# Side-chain swaps in a nanobody designed against Cmr5

The target was the CRISPR type III-B/RAMP module-associated protein Cmr5 from Pseudomonadota.

Target sequence: MATLEQQRAQDAWNKCAHYTKEHVNLAKGLPALIMNSGLMQVLAFCHEKGGANEKVAEDLRTWLSQRFNSVLKDPGFESMMESLMKTQSADYQAITAEAFAWLRWMRQMAAARVN

Starting nanobody, numbered sequentially along the chain: EVKLVESGGGLVQPGGSLRLSCAASGSIFRIIEMGWYRQTPGKQRDLVADIFLNGVTDYGDSVKGRFTISRDNTKNTVYLQMNSLKPEDTAVYYCYGFSESADDYWGQGTQVTVSS

Modelled complex:
Amino acid sequence: MATLEQQRAQDAWNKCAHYTKEHVNLAKGLPALIMNSGLMQVLAFCHEKGGANEKVAEDLRTWLSQRFNSVLKDPGFESMMESLMKTQSADYQAITAEAFAWLRWMRQMAAARVN
Amino acid sequence: EVKLVESGGGLVQPGGSLRLSCAASGSIFRIIEMGWYRQTPGKQRDLVADIFLNGVTDYGDSVKGRFTISRDNTKNTVYLQMNSLKPEDTAVYYCYGFSESADDYWGQGTQVTVSS
């Protein structure tokens, strides 16, 4: 049975297969943005910008939906935002912690794969 | 120039405790994430514990309930309280930091040995 760390690493490895350096640089900046502005605001920012921002954000939303399927049933942007608006504080904090953990693996896996 | 300085490693009997410390110095950017990884010979580094500037934490599965991470944000120092130590906790423990500028930093490592 794969550990949660192994699952995070595998997901990041698979999803960064087609990342460019632009995707990697954007992903490396997301933890600071999330800490300063919160997960919802950052997802909205990435969606508005589109392109590589939205690709990385979509990958993150897909992972969060898989990890928290009981409260985040649909990774689509509108559905994810609606779900997060209704999420209780403890779940929102756990989801945010998971986002940080996934982004750590993404920057590590992308450094190994994209370069 | 950012430096991470670990302390607190050593030899301890099974069931014992150790407290690791790691201080970051020389950074002009906030160190937004600090933590501990460990590595045994022939294996990759595994997450032990991680803590963000806002207090969000994460733990490796094998250490949950036994290890506690904390940080002093005014000193850029992270602590790892390790209780109920087991022989399988024997490893080199590396301090890790990630800055707001998106740069990674690693300490030199400190040996923890749990042996009867």

Every structure and binding outcome described here was computed rather than measured.

## Variant 1

When Ile32 to Trp and Tyr96 to Val were introduced into the starting nanobody, predicted binding was greatly weakened. Ile32 in CDR1 had rested against the target's Pro31, Ala32 and Met35, while Tyr96 in CDR3 hydrogen-bonded to target Arg107. The variant had no reliable placement. An indole may crowd that nonpolar patch, and valine has no hydroxyl to offer, so either swap could have been responsible.

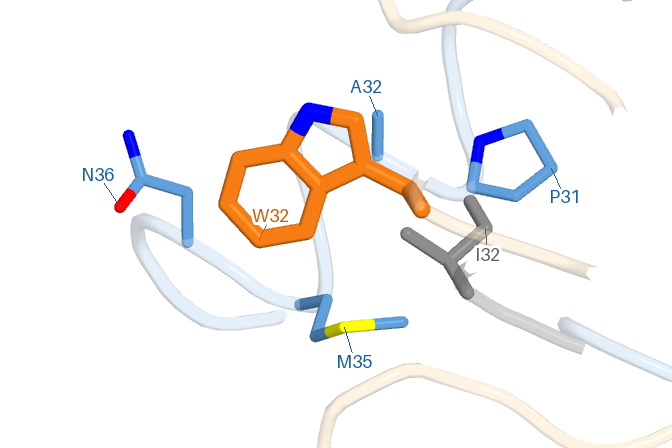
Ile32 to Trp beside target Pro31, Ala32, Met35 and Asn36, with the old side chain gray, the new one orange and target residues blue. The close-ups each come from a single predicted structure, whose polar contacts are dashed; the text counts only contacts that most of the models share.

## Variant 2

Modelled binding by the Asp58 to Tyr, Phe98 to Val variant trailed far behind that of the parent sequence, still the starting design. Asp58 in CDR2 had formed a salt bridge with target Arg8, and Phe98 in CDR3 had leaned on target Pro31 and Arg107. No convincing complex emerged, perhaps because tyrosine gave up the charge or valine could not fill the ring's space.

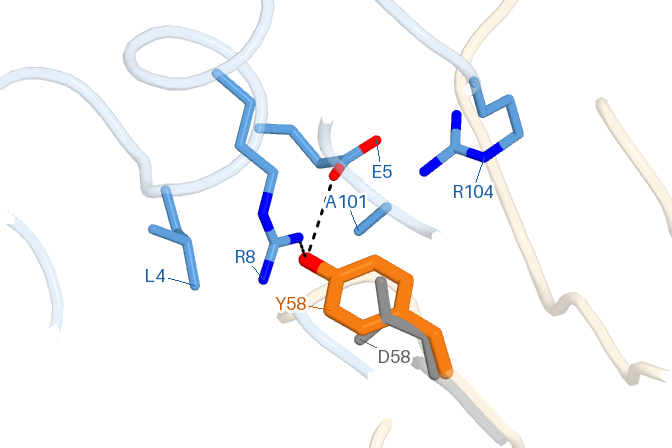
Asp58 to Tyr near target Glu5, Arg8 and Arg104.

## Variant 3

The Phe52 to Gly, Glu100 to Asn variant was predicted to bind much worse, and its position on the target was uncertain. In the parent, Phe52 of CDR2 lay against target Phe100, whereas Glu100 of CDR3 only grazed target Ala32. I would suspect the glycine, which removes a hydrophobic contact and loosens the backbone, although the swaps were not separated.

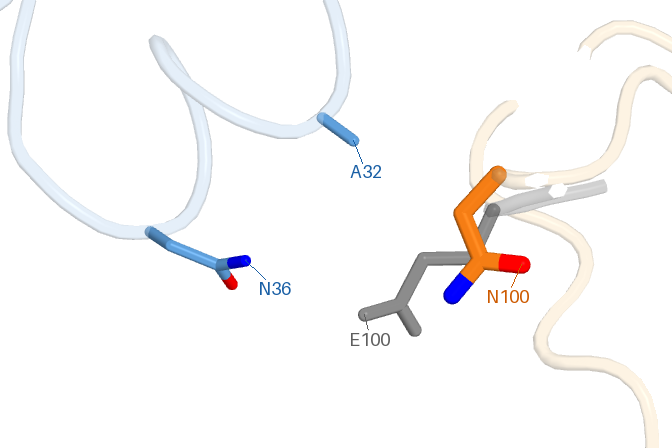
Glu100 to Asn, overlaid on the parent pose, near target Ala32 and Asn36.

## Variant 4

Asp50 to Tyr with Glu100 to Phe yielded a binder expected to grip far less firmly than the parent. Both acids had made only glancing contact, Asp50 in CDR2 with target Arg104 and Glu100 with target Ala32. Those contacts hardly explain why the variant found no dependable fit, though added bulk or lost negative charge could have mattered.

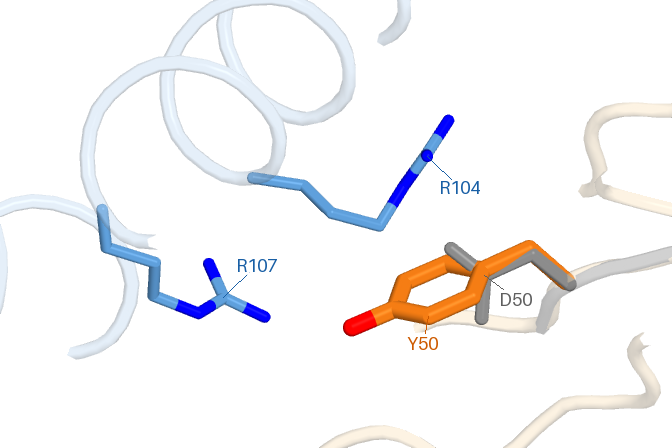
Asp50 to Tyr, overlaid on the parent pose, near target Arg104 and Arg107.

## Variant 5

When Phe52 to Tyr and Ala102 to Asp were introduced, computed binding was essentially unchanged. Tyr52 met target Phe100 as the phenylalanine had. Asp102 in CDR3 kept alanine's contact with target Lys28 and added a backbone hydrogen bond to it, while the binder's Phe98 lost its packing against target Pro31. The gain and loss may have cancelled, and neither swap was carried forward.

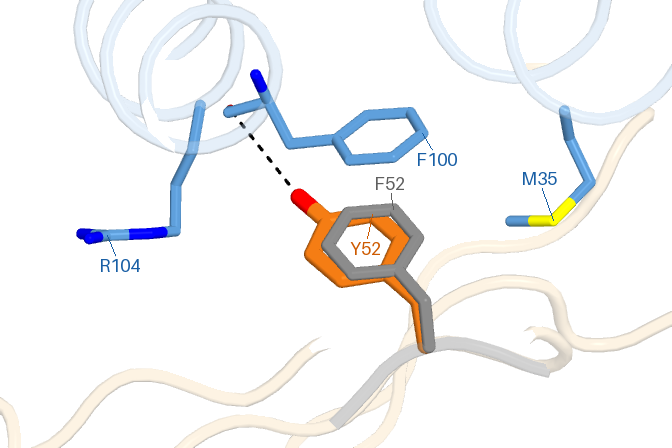
Phe52 to Tyr with target Met35, Phe100 and Arg104.

## Variant 6

Predicted binding by the Glu33 to Trp, Val56 to Glu variant fell far short of the parent's. Glu33 in CDR1 had made salt bridges with target Arg104 and Arg107, and Val56 in CDR2 had touched target Ala97 and Phe100. The variant could not be placed with confidence. Plausible causes were a large ring beside the arginines and a carboxylate against a nonpolar surface.

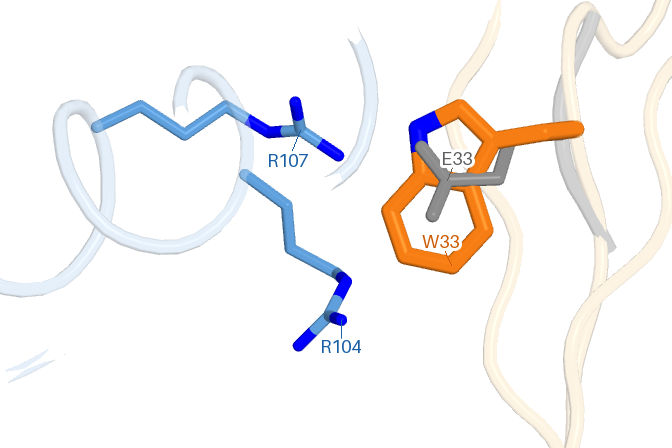
Glu33 to Trp, superposed on the parent pose, beside target Arg104 and Arg107.

## Variant 7

The Glu33 to Trp, Tyr96 to Thr variant bound much worse in the prediction, with no settled orientation. Both original side chains had engaged target Arg107, the glutamate by a salt bridge and the tyrosine by a hydrogen bond. Threonine keeps a hydroxyl but probably cannot reach as far, and tryptophan may again have been too bulky.

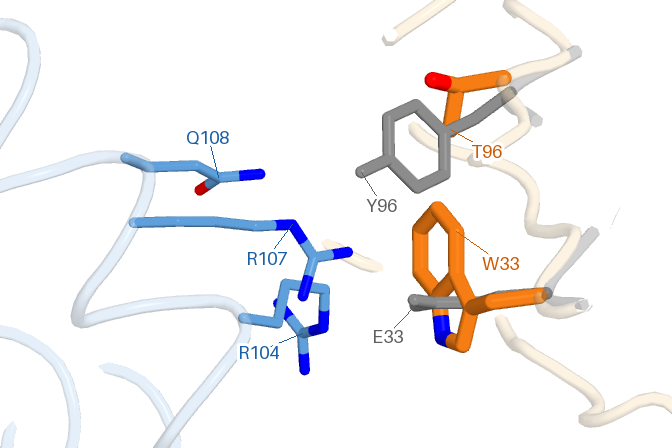
Glu33 to Trp and Tyr96 to Thr, superposed on the parent pose, with target Arg104, Arg107 and Gln108.

## Variant 8

Val56 to Phe with Phe98 to Glu gave a binder whose modelled grip was far weaker than the parent's. Val56 had fitted against target Ala97 and Phe100, where a ring may lack room. Glutamate at 98 might in principle pair with target Arg107, but it would poorly replace the flat face that had covered that arginine and Pro31. No trustworthy complex was available to test either idea.

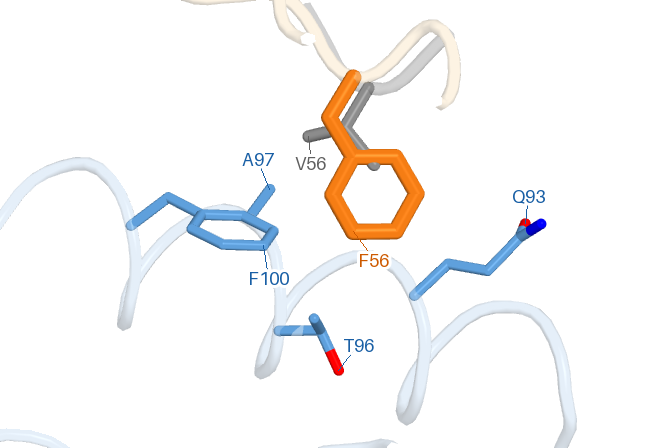
Val56 to Phe among target Gln93, Thr96, Ala97 and Phe100.

## Variant 9

With Phe52 to Asp and Phe98 to Tyr in the parent sequence, predicted binding dropped sharply, and no clear binding mode remained. Aspartate seems a poor partner for target Phe100, which the ring at 52 had contacted, since shielding a charge from water is costly. The extra hydroxyl at 98, near target Pro31 and Arg107, looked milder but could not be cleared of blame.

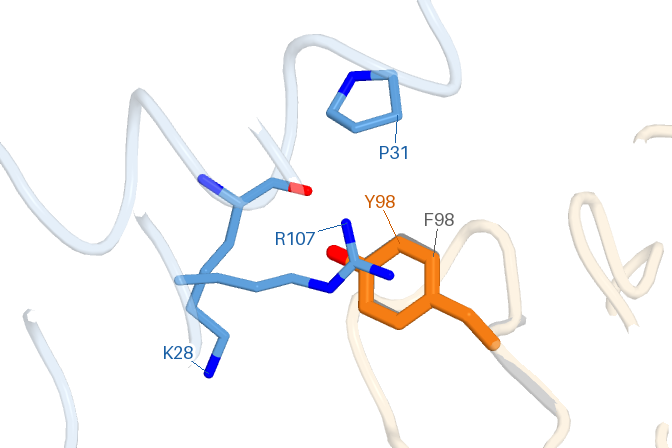
Phe98 to Tyr, overlaid on the parent pose, near target Lys28, Pro31 and Arg107.

## Variant 10

Computed binding by the Ile31 to Leu, Asn54 to Asp variant lagged far behind the parent's. Ile31 in CDR1 had no consistent target contact, while Asn54 in CDR2 had sat against target Met35. Although both swaps preserved size, the complex became poorly defined. A charge beside the methionine may have been unfavorable, or leucine may have reshaped CDR1.

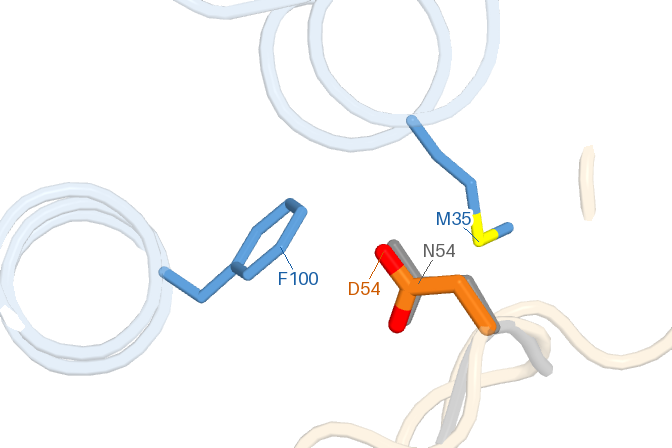
Asn54 to Asp, overlaid on the parent pose, near target Met35 and Phe100.

## Variant 11

The Val56 to Met, Phe98 to Trp variant was expected to bind much worse, leaving the starting design as the parent sequence. Both swaps enlarged hydrophobic side chains, one that had faced target Ala97 and Phe100 and one that had faced target Pro31 and Arg107. The lack of a credible arrangement suggested that shape mattered at one or both sites, beyond simple greasiness.

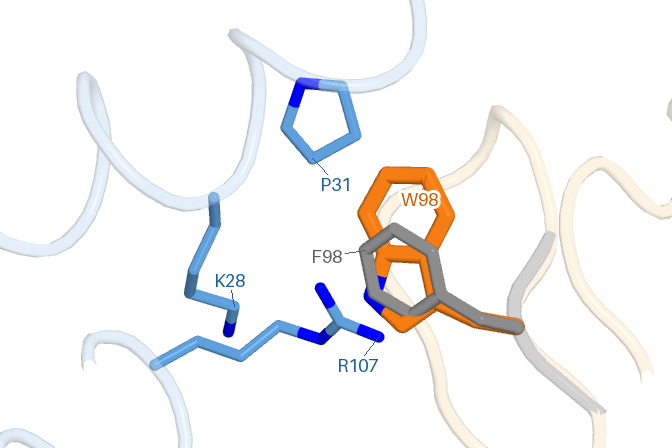
Phe98 to Trp, superposed on the parent pose, with target Lys28, Pro31 and Arg107.

## Variant 12

Phe52 to Leu with Asp58 to Glu yielded a binder predicted to grip more firmly, and it became the parent sequence. Leu52 kept the contact with target Phe100 and also reached target Met35. Glu58, like the aspartate, formed a salt bridge with target Arg8 and remained near the like charge of target Glu5.

Elsewhere, the binder's framework Tyr37 gained a hydrogen bond to target Gln108, while Val56 lost its packing against target Ala97 and Phe100. Leucine's branched shape may have fitted the nonpolar patch better, or the longer acid may have eased the salt bridge geometry, but the gain belonged to the pair.

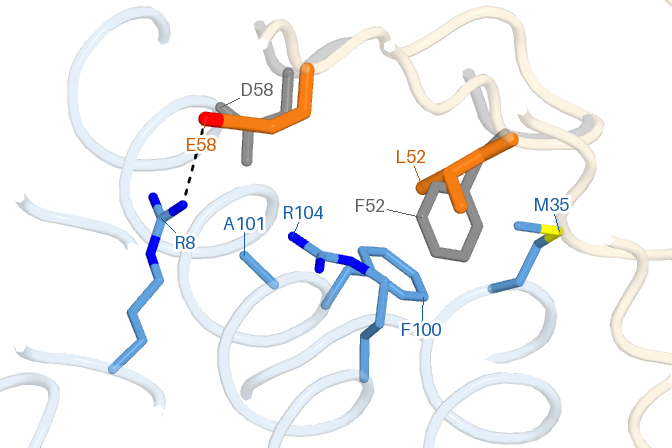
Asp58 to Glu and Phe52 to Leu with target Arg8, Met35, Phe100, Ala101 and Arg104.

## Variant 13

When Phe98 to Ile and Asp104 to Asn were introduced into the new parent, modelled binding was severely weakened. Both CDR3 residues had held target Arg107, Asp104 through a salt bridge and Phe98 through packing that extended to target Pro31. Neutralizing the acid while replacing the ring with a beta-branched chain may have undone that arrangement, though the variant's placement was too uncertain to show it.

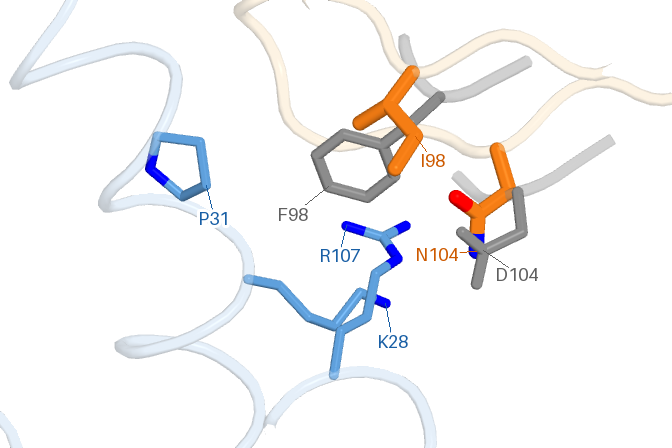
Phe98 to Ile and Asp104 to Asn near target Lys28, Pro31 and Arg107.

## Variant 14

Predicted binding by the Phe98 to Leu, Asp104 to Ser variant trailed that of the parent. Leu98 preserved the contacts with target Pro31 and Arg107, but Ser104 gave up the salt bridge to Arg107 and found no lasting partner. The binder's Tyr37 also lost its hydrogen bond to target Gln108.

Target Arg104 gained salt bridges from the binder's Glu33 and Asp50 and packing from Tyr96, evidently without making up the difference. The missing acid at binder position 104 was a likely cause, although leucine may also have packed less well.

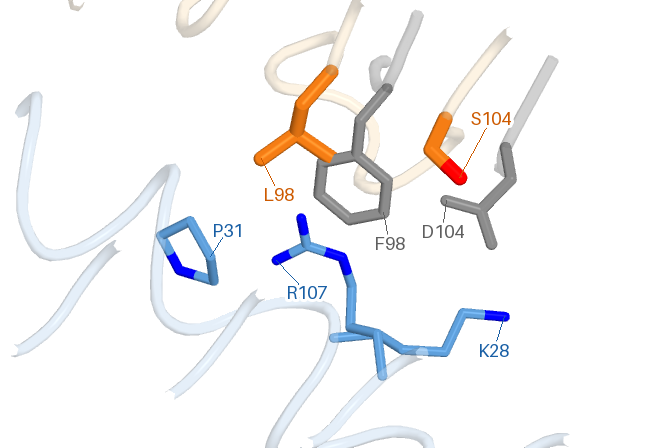
Phe98 to Leu and Asp104 to Ser near target Lys28, Pro31 and Arg107.

## Variant 15

The Ile32 to Leu, Leu52 to Tyr variant was computed to bind worse. Leu32 still touched target Ala32 but lost isoleucine's contact with target Pro31. Tyr52 kept the packing against target Met35 and Phe100 and added a hydrogen bond to the latter's backbone.

The binder's Glu33 and Glu58 also gained salt bridges to target Arg104, and Val56 regained target Ala97. Added contacts thus did not guarantee a better prediction. The cost may have lain in uncovering Pro31 or in returning a ring to position 52.

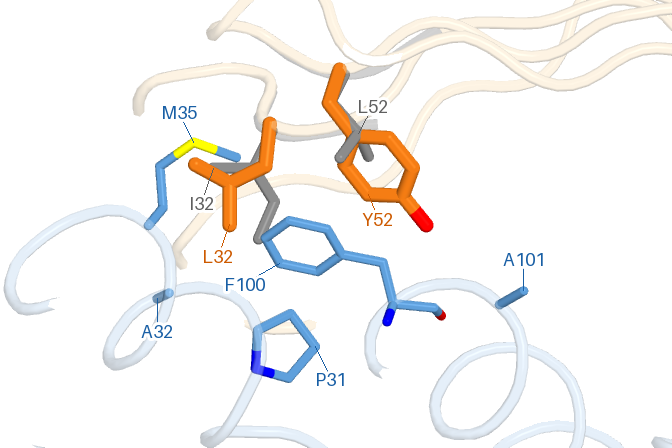
Leu52 to Tyr and Ile32 to Leu with target Pro31, Ala32, Met35 and Phe100.

## Variant 16

Glu33 to Leu with Asn54 to Asp produced a binder predicted to hold far less firmly than the parent, without a well-defined complex. Leucine could not continue Glu33's salt bridge with target Arg107, and aspartate put a charge where Asn54 had met target Met35. Asn54 to Asp had also featured in the large loss of variant 10, which made it suspect without isolating it.

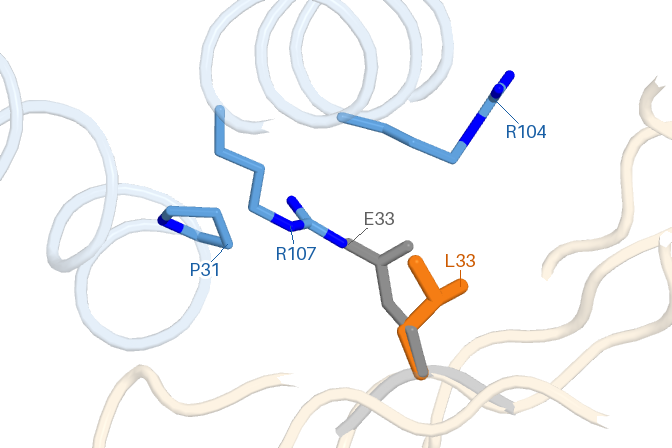
Glu33 to Leu, overlaid on the parent pose, near target Pro31, Arg104 and Arg107.

## Variant 17

When Glu33 to Met and Val56 to Ile were introduced, predicted binding improved, and both swaps were kept. Met33 surrendered the salt bridge with target Arg107 and only brushed target Ala101. Ile56 settled against target Gln93 and Ala97, where valine had scarcely reached Ala97.

The nanobody also shifted on the target. Its Arg30 gained packing with target Met35, Ile32 exchanged target Ala32 for Phe100, Tyr37 traded its hydrogen bond to target Gln108 for one to Glu5, and Leu52 left target Met35. An acid at 33 was therefore dispensable in this setting. Isoleucine's extra carbon may have helped, but its effect could not be separated from the methionine or the shift.

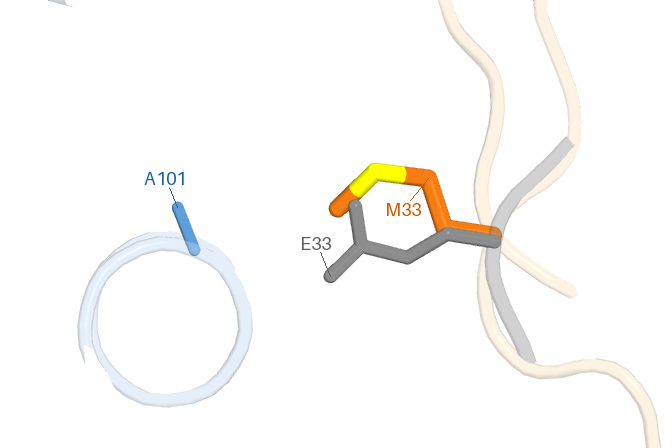
Glu33 to Met near target Ala101, with the old binder laid onto the new pose.

## The final design

The best design was variant 17, carrying Glu33 to Met, Phe52 to Leu, Val56 to Ile and Asp58 to Glu. It was predicted to bind far better than the start, with a confidently modelled interface.

Final sequence: EVKLVESGGGLVQPGGSLRLSCAASGSIFRIIMMGWYRQTPGKQRDLVADILLNGITEYGDSVKGRFTISRDNTKNTVYLQMNSLKPEDTAVYYCYGFSESADDYWGQGTQVTVSS

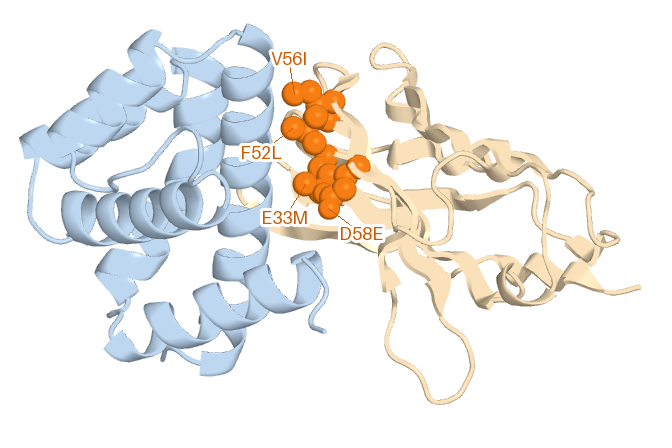
The whole final complex, with the target pale blue, the binder pale orange and side chains that differ from the start as orange spheres.

## What Cmr5 wants from a binder

Because all swaps came in pairs, preferences at single positions are inferences. The predictions favored medium-sized aliphatic side chains against the target's nonpolar helical surfaces: Ile32 on Pro31, Met35 and Phe100, Leu52 on Ala97 and Phe100, and Ile56 on Gln93 and Ala97. They also favored keeping the binder's Phe98, which finished against target Pro31 and Arg104, since every variant replacing it fared worse.

Around that core, the favored binder offered acids to target arginines, Glu58 to Arg8 and Asp103 to Arg107, while its Asp104 hydrogen-bonded to target Gln108. Its Tyr37 and Tyr96 supplied both packing and hydrogen bonds to target Arg104, and its Tyr37 and Leu47 lay against target Glu5. Further hydrogen bonds ran from binder Arg30 to target Asn36, and from the backbones of binder Glu100 and Ala102 to target Ala32 and Arg107, respectively.

On the binder, the predictions argued against tryptophan at 32 or 33, glycine or aspartate at 52, acids at 54 or 56, small replacements for Tyr96, and removing the acid at 58 or 104.